# Reshaping a minibinder for an anaerobic ribonucleoside-triphosphate reductase activating protein

The starting design is an 89-residue minibinder that lays its first and third helices against the anaerobic ribonucleoside-triphosphate reductase activating protein from Thermoprotei. Every structure and binding outcome here is a computer prediction, not a measurement.

Target sequence, possibly a single domain: MSSLIYSSGWKSVSLIDVYNSVSFTLWFCGCNLKCPFCHNWRLAENDPGVCRWITIDEIVESLSTSLMFIDYLHVTGGEPLLQWASLFKLFQEAGNSLGVKRSLNTNMTLKEPFKRLLERVLVDHVATDLKLPYRELYGLPAETADKLWANYLENLKLLSDYDIPLELRIPVSRLLKPEALDESLNIVGKYLHRLSNLVVIIQPLIGPPVTTPRSVEWCVENCVAGDDDFLSMLNDVLIKHGFTKIVVRKGLA

Starting design: MKKKRKKRKKFKKMVREVLQALRKGEDARELLEELFEFLRSSGLSKKEIKKMAKLLFELLEELKEQDKGPNGDFFEELEKIVEEFIKKN

Here is the predicted structure of the unmutated complex.
Amino acid sequence: MSSLIYSSGWKSVSLIDVYNSVSFTLWFCGCNLKCPFCHNWRLAENDPGVCRWITIDEIVESLSTSLMFIDYLHVTGGEPLLQWASLFKLFQEAGNSLGVKRSLNTNMTLKEPFKRLLERVLVDHVATDLKLPYRELYGLPAETADKLWANYLENLKLLSDYDIPLELRIPVSRLLKPEALDESLNIVGKYLHRLSNLVVIIQPLIGPPVTTPRSVEWCVENCVAGDDDFLSMLNDVLIKHGFTKIVVRKGLA
Amino acid sequence: MKKKRKKRKKFKKMVREVLQALRKGEDARELLEELFEFLRSSGLSKKEIKKMAKLLFELLEELKEQDKGPNGDFFEELEKIVEEFIKKN
């Protein structure tokens, strides 16, 4: 069957989507979260003004011209695992036909597709956000957010059984408290420490007018990252928990 | 297939050397010229070489956006060199 992906398109070479790497970046449309700070909210909501059906053949053809530059085919979006069948076909073809490494940015809140992705050995690198406080940042009713957070924790535990490089991003909003980060690391630190290749990125959120987030009102209040002293405090919490590869990113890139 | 993969690895290494030099604030002109000589001797078609040069231009644009320091004129000079290479090929 011709595999189609609902996508807003791709960027042939990117320096900002995979840490310290060059990527071909492809955005999948659709998402199961409604993060108020999301700057991709139009594609996450399947807006037909920015999304279209793209064949895997078109993607592979364009990817082929970038092979000389890139380290990864990086898939992001929305949430690519909502289109898991097409994602798996794309990753299988890219790996088998072109020998390119496959990187997935996922919110990790979908259990079965993520489990199958790992079991089939279809991914070479994972990026995900540790969204704290999740009840605010998921943008969903509290009961739904609690379930998705439980799924996130289970998926992180599952990932720790595989030696796959992880890029863990910590979005910093006005709502992030160092104590909450400390508490979450007491829970997930044991999983993260099983990974031989982990980078933790402290990512201050940037609001309007630089970005166009889903909720301008929320982001005016909360996309005001702390000063250098606050970011240093978050870094110290990570060091306390034994993490050594920590990056503070202060821009859109 | 193995020869094409070897050439891709070599080219990719040369691109990384250009990027690393630019991130350090060093002049990457000679490295860029070496990369162009590699492309001309690679056996790629003129159309393929043009595509590679356009992608290199995009990469330089993105690196320039990351560099908030004094290297702006330097990136623009390198971009002009890439544009001239594209026009010649």

The binder's Phe11, Val15, Met52, Leu55 and Leu56 gather around the target's helical Phe69, while its Leu59, Glu62 and Leu63 meet a target loop around Leu15. Each candidate alters the reference, the best design so far. Residues belong to the binder unless assigned to the target.

## 1. Arg16Gln and Glu62His

Do Arg16Gln and Glu62His make the binder stickier? No, it is predicted to be far less sticky. Arg16, in helix 1, has no stable contact in the reference, whereas Glu62, in helix 3, forms a salt bridge with target Lys11. Both charges disappear and the candidate finds no reliable placement, leaving either replacement a possible cause.

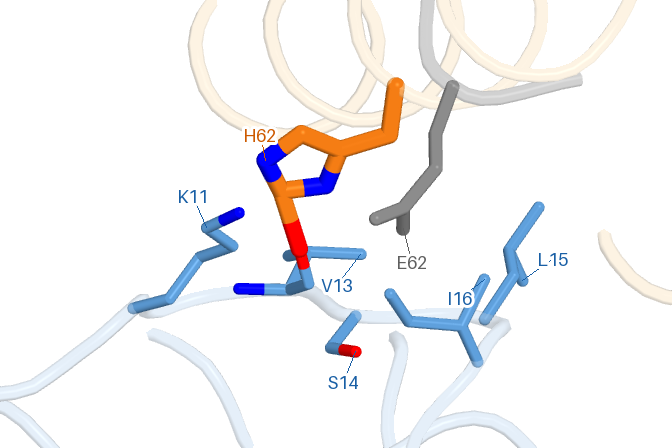
Glu62His near target Lys11, Ser14 and Leu15, with the old side chain gray, the new one orange and target residues blue. In every panel, a dashed line is a polar contact in that particular model; the discussion ignores those that don't recur across predictions.

## 2. Arg8Gln and Glu62Tyr

How do Arg8Gln and Glu62Tyr change affinity? They probably lower it sharply, by the prediction. Arg8, in helix 1, rests against target Leu67 and Met68. Glutamine has less reach, and bulky tyrosine cannot reproduce Glu62's salt bridge. Either might explain why no dependable complex emerges.

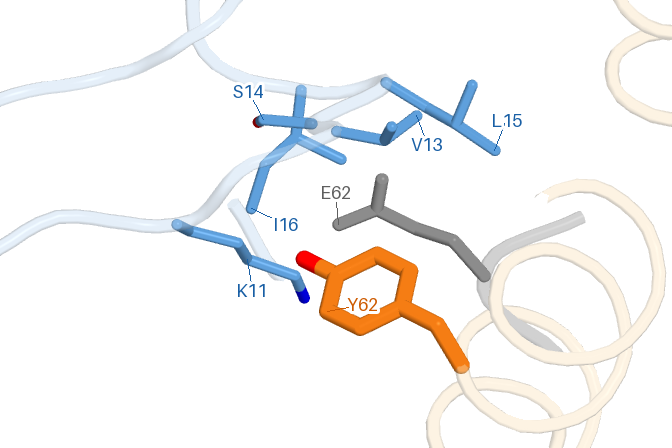
Glu62Tyr beside target Lys11, Ser14 and Leu15.

## 3. Phe11Tyr and Lys12Phe

Will the target be bound less tightly after Phe11Tyr and Lys12Phe? Yes, much less tightly in the model. In helix 1, Phe11 meets target Met68 and Phe69, and Lys12 hydrogen-bonds to the backbone of target Ile70. The candidate's position is unresolved, perhaps because tyrosine brings a hydroxyl into a greasy patch or because phenylalanine's side chain cannot donate that bond.

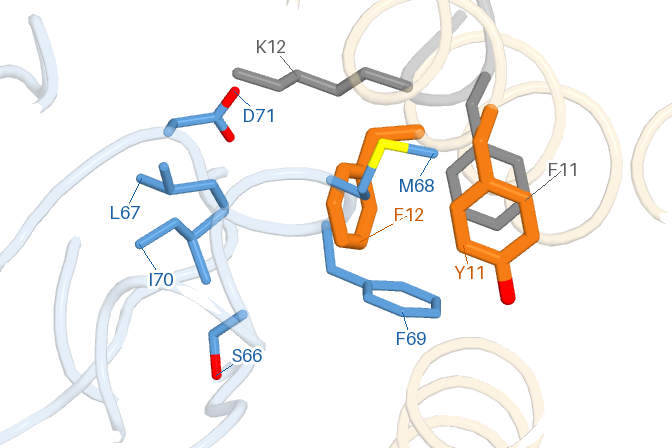
Phe11Tyr and Lys12Phe, overlaid on the earlier pose, near target Met68, Phe69 and Ile70.

## 4. Leu19Asn and Leu44Phe

Is binding lost with Leu19Asn and Leu44Phe? Yes, predicted binding declines steeply. Leu19, in helix 1, only grazes target Leu15 and Val22, and the loop residue Leu44 skims target Met68. Such faint contacts do not explain why the candidate fails to dock convincingly.

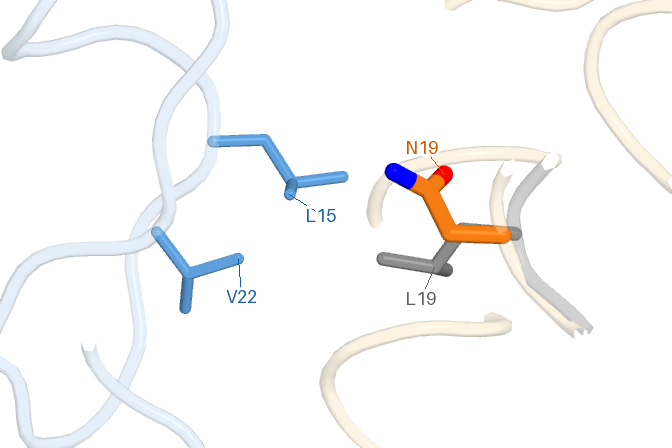
Leu19Asn, overlaid on the earlier pose, near target Leu15 and Val22.

## 5. Glu62His and Gln66Val

Is the candidate with Glu62His and Gln66Val a better binder than the reference? Yes, it is predicted to bind better, and both replacements carry forward. His62 gives up the salt bridge but still touches target Lys11, Ser14 and Leu15, keeps the hydrogen bond to Leu15's backbone, and adds target Ile16. One turn along, Gln66 only brushed the target, while Val66 settles against target Ile16 and Ala253. Nonpolar contact plausibly suits this edge. Since His62 also appears in candidate 1, its benefit may depend on its neighbors or on keeping Arg16.

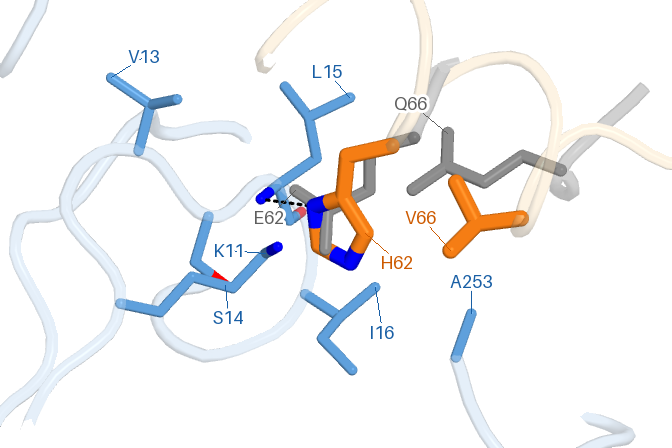
Glu62His and Gln66Val with target Lys11, Leu15, Ile16 and Ala253.

## 6. Arg16Gln and Leu59Ile

Do Arg16Gln and Leu59Ile make the binder stickier? No, the model finds it far less sticky and cannot place it reliably. In this reference, Arg16 touches target Val22, hydrogen-bonds to target Phe69's backbone and forms a salt bridge with target Asp71, which neutral glutamine cannot do. Isoleucine's earlier branching may also disturb Leu59's fit against target Val13 and Leu15.

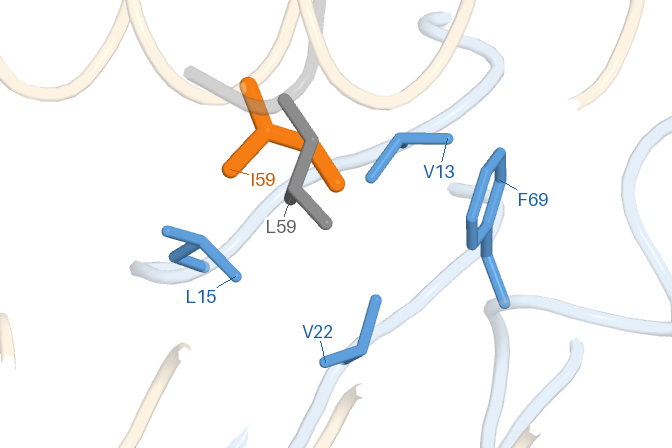
Leu59Ile near target Val13 and Leu15.

## 7. Met52Ala and Glu58Ile

How do Met52Ala and Glu58Ile change affinity? The prediction is a large drop, with no settled binding arrangement. In helix 3, Met52 covers target Thr65, Met68 and Phe69, and Glu58 leans on target Val13. Alanine may leave a gap, though isoleucine's effect cannot be separated.

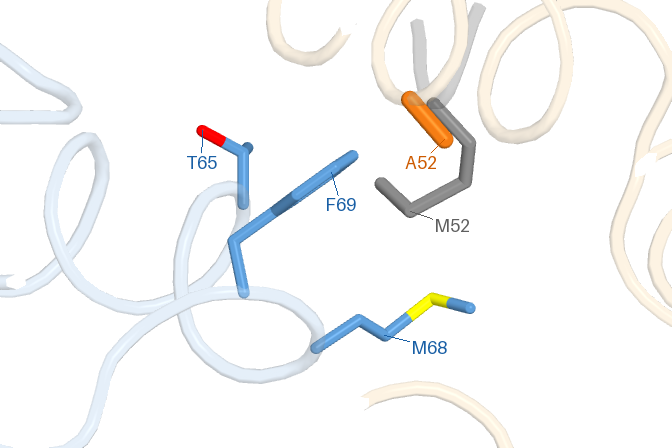
Met52Ala facing target Thr65, Met68 and Phe69.

## 8. Lys12Val and Leu56Val

Will the target be bound less tightly after Lys12Val and Leu56Val? Yes, a much looser hold is predicted, in no definite orientation. Both original residues touch target Phe69, and Lys12 also reaches target Met68 and the Ile70 backbone. Valine may be too short at either site, and its side chain forms no hydrogen bonds.

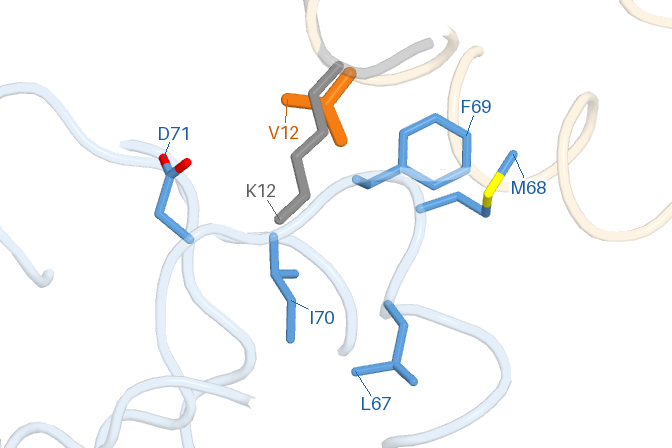
Lys12Val, overlaid on the earlier pose, near target Met68, Phe69 and Ile70.

## 9. Leu44Phe and Met52His

Is binding lost with Leu44Phe and Met52His? No, predicted binding improves, and this becomes the reference. Leu44 had no lasting contact, but the larger Phe44 reaches target Met68. His52 lets go of target Thr65 while retaining Met68 and Phe69. Flat rings plausibly suit this methionine and aromatic pair, although neither replacement is isolated. Phe44's presence here hints that Leu19Asn was the trouble in candidate 4.

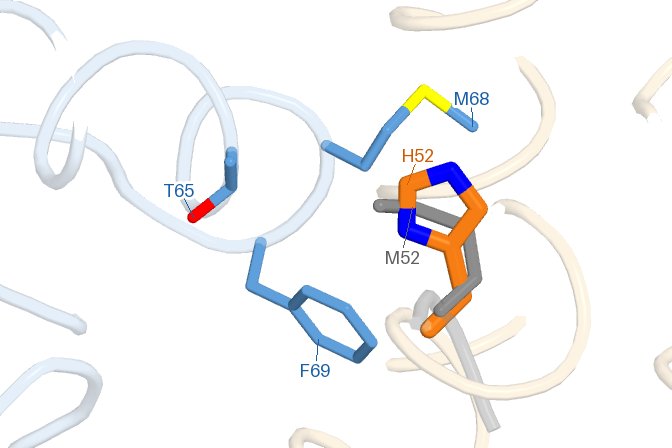
Met52His beside target Thr65, Met68 and Phe69.

## 10. His52Ser and Leu55Val

Does the candidate with His52Ser and Leu55Val outdo the reference? No, it is expected to bind far worse. Ser52 keeps target Phe69 but loses Met68. Val55 retains Leu55's contact with target Phe69 and adds target Val13, yet the two smaller side chains probably fill the interface less snugly.

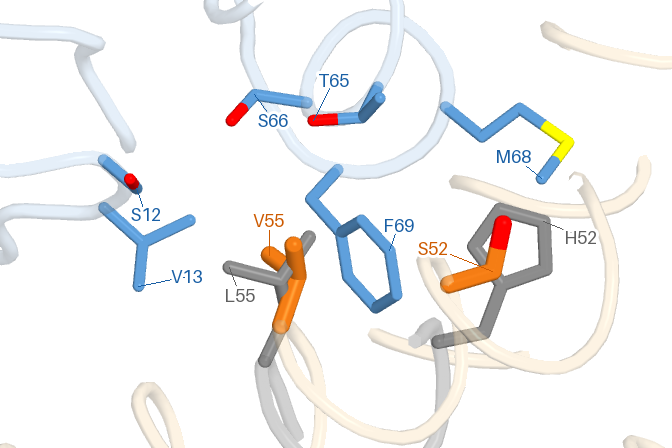
His52Ser and Leu55Val near target Val13, Met68 and Phe69.

## 11. Phe11Leu and His52Leu

Do Phe11Leu and His52Leu make the binder stickier? No, computed stickiness falls greatly. Both original rings lie against target Met68 and Phe69, and with leucines instead, no credible complex forms. Shape may therefore matter here beyond greasiness alone.

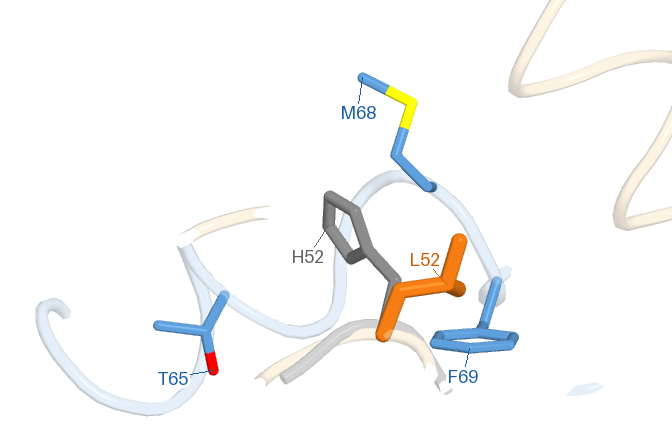
His52Leu near target Met68 and Phe69.

## 12. Arg8Lys and His52Asn

How do Arg8Lys and His52Asn change affinity? They are predicted to lower it substantially. Lys8 keeps target Met68 but loses Leu67, and Asn52 keeps target Phe69 but loses Met68. The unchanged Lys12 also slips off target Phe69. Preserving charge and polarity seems insufficient when the side chains cover less surface.

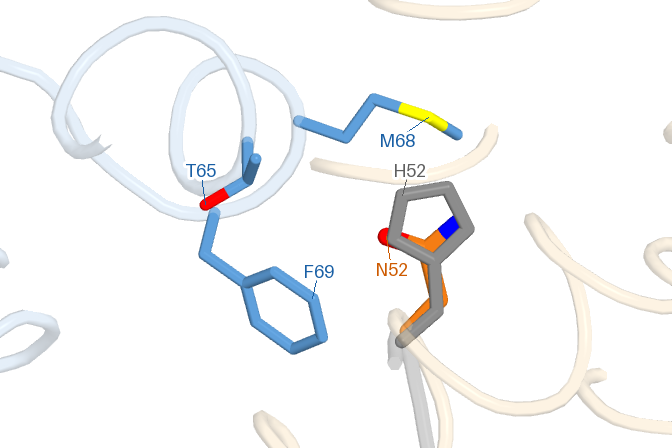
His52Asn near target Met68 and Phe69.

## 13. Arg8His and Leu19Glu

Will the target be bound less tightly after Arg8His and Leu19Glu? Yes, far less tightly in the prediction, which leaves the docking uncertain. Histidine may not span target Leu67 and Met68 as arginine does. Leu19 hardly meets target Leu15, but a charge in its place could disturb nonpolar surroundings.

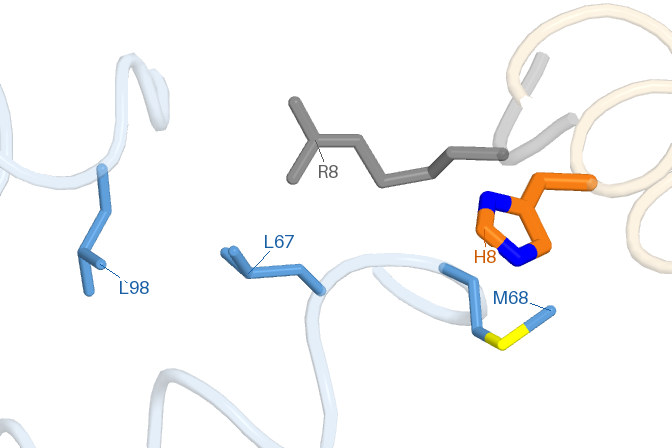
Arg8His near target Leu67, Met68 and Leu98.

## 14. Phe11Tyr and Arg16Tyr

Is binding lost with Phe11Tyr and Arg16Tyr? Yes, modelled binding falls heavily, and no trustworthy placement remains. Tyrosine cannot replace Arg16's salt bridge with target Asp71, and position 11 again presents a hydroxyl near target Met68 and Phe69. Either could be responsible.

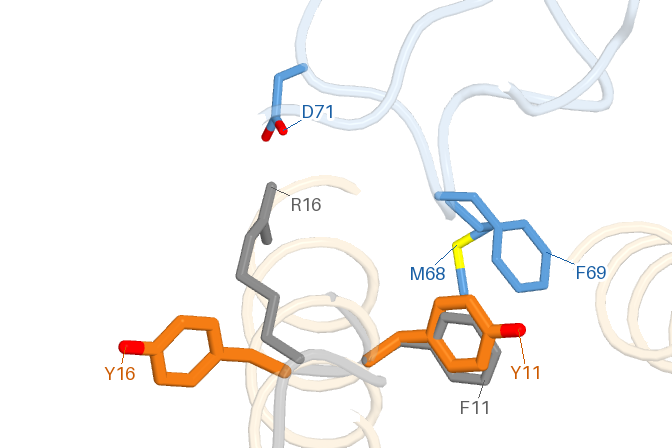
Phe11Tyr and Arg16Tyr, overlaid on the earlier pose, with target Met68, Phe69 and Asp71.

## 15. Arg8Asn and Leu63Met

Is the candidate with Arg8Asn and Leu63Met a better binder? No, it is predicted to be much worse. Met63 preserves Leu63's contact with target Leu15, but the short Asn8 touches only target Met68, and Lys12 loses target Phe69. This echoes candidate 12, suggesting that arginine helps seat helix 1.

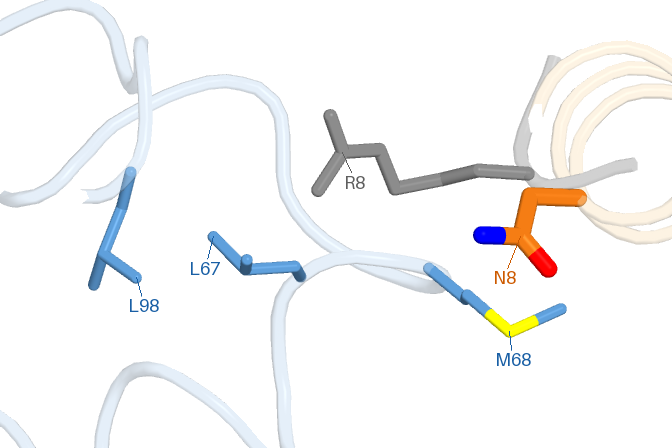
Arg8Asn near target Leu67, Met68 and Leu98.

## 16. Phe57Val and Phe75Val

Do Phe57Val and Phe75Val make the binder stickier? Yes, it is predicted to be stickier, and both are kept. Neither position, in helices 3 and 4 respectively, makes sustained target contact before or after. The contacts do not explain the gain, though smaller side chains might let the binder's helices settle differently.

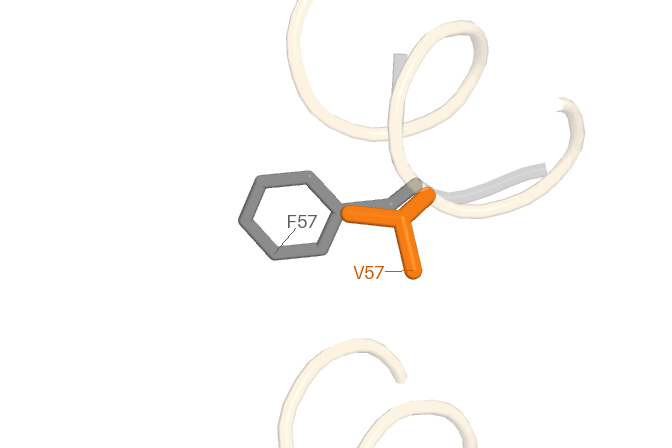
Phe57Val, with no target residue close enough to be drawn.

## What the predictions favor

Candidate 16 is the best overall, with a confidently modelled interface and far better predicted binding than the start. It carries Leu44Phe, Met52His, Phe57Val, Glu62His, Gln66Val and Phe75Val.

Final design: MKKKRKKRKKFKKMVREVLQALRKGEDARELLEELFEFLRSSGFSKKEIKKHAKLLVELLEHLKEVDKGPNGDFVEELEKIVEEFIKKN

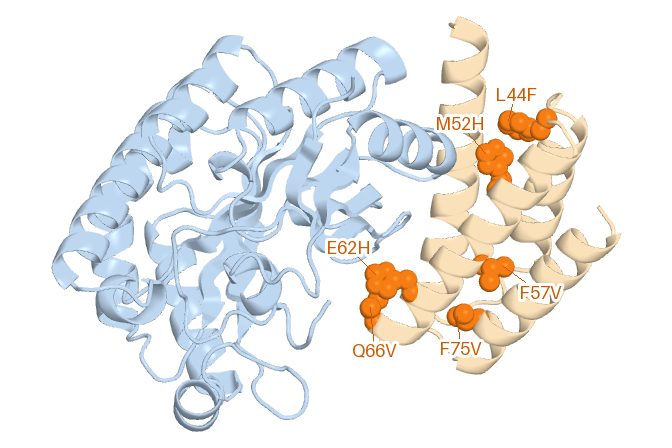
The whole final complex, with the target pale blue, the binder pale orange and side chains differing from the start as orange spheres.

The predictions favor enclosing target Met68 and Phe69 with rings at binder positions 11, 44 and 52, supported by nonpolar Val15, Leu55 and Leu56. They also favor long, positive side chains on helix 1: Arg8 across target Leu67 and Met68, Lys12 at the target's Ile70 backbone, and Arg16 at target Asp71. The target's Val13 to Ile16 loop suits Leu59, His62, Leu63 and Val66, with the backbone hydrogen bond from position 62 retained.

They argue against shortening those positive residues, putting small side chains around target Phe69, adding a hydroxyl at position 11 or making position 19 polar. Because the replacements all come in pairs, these preferences are inferences about single positions.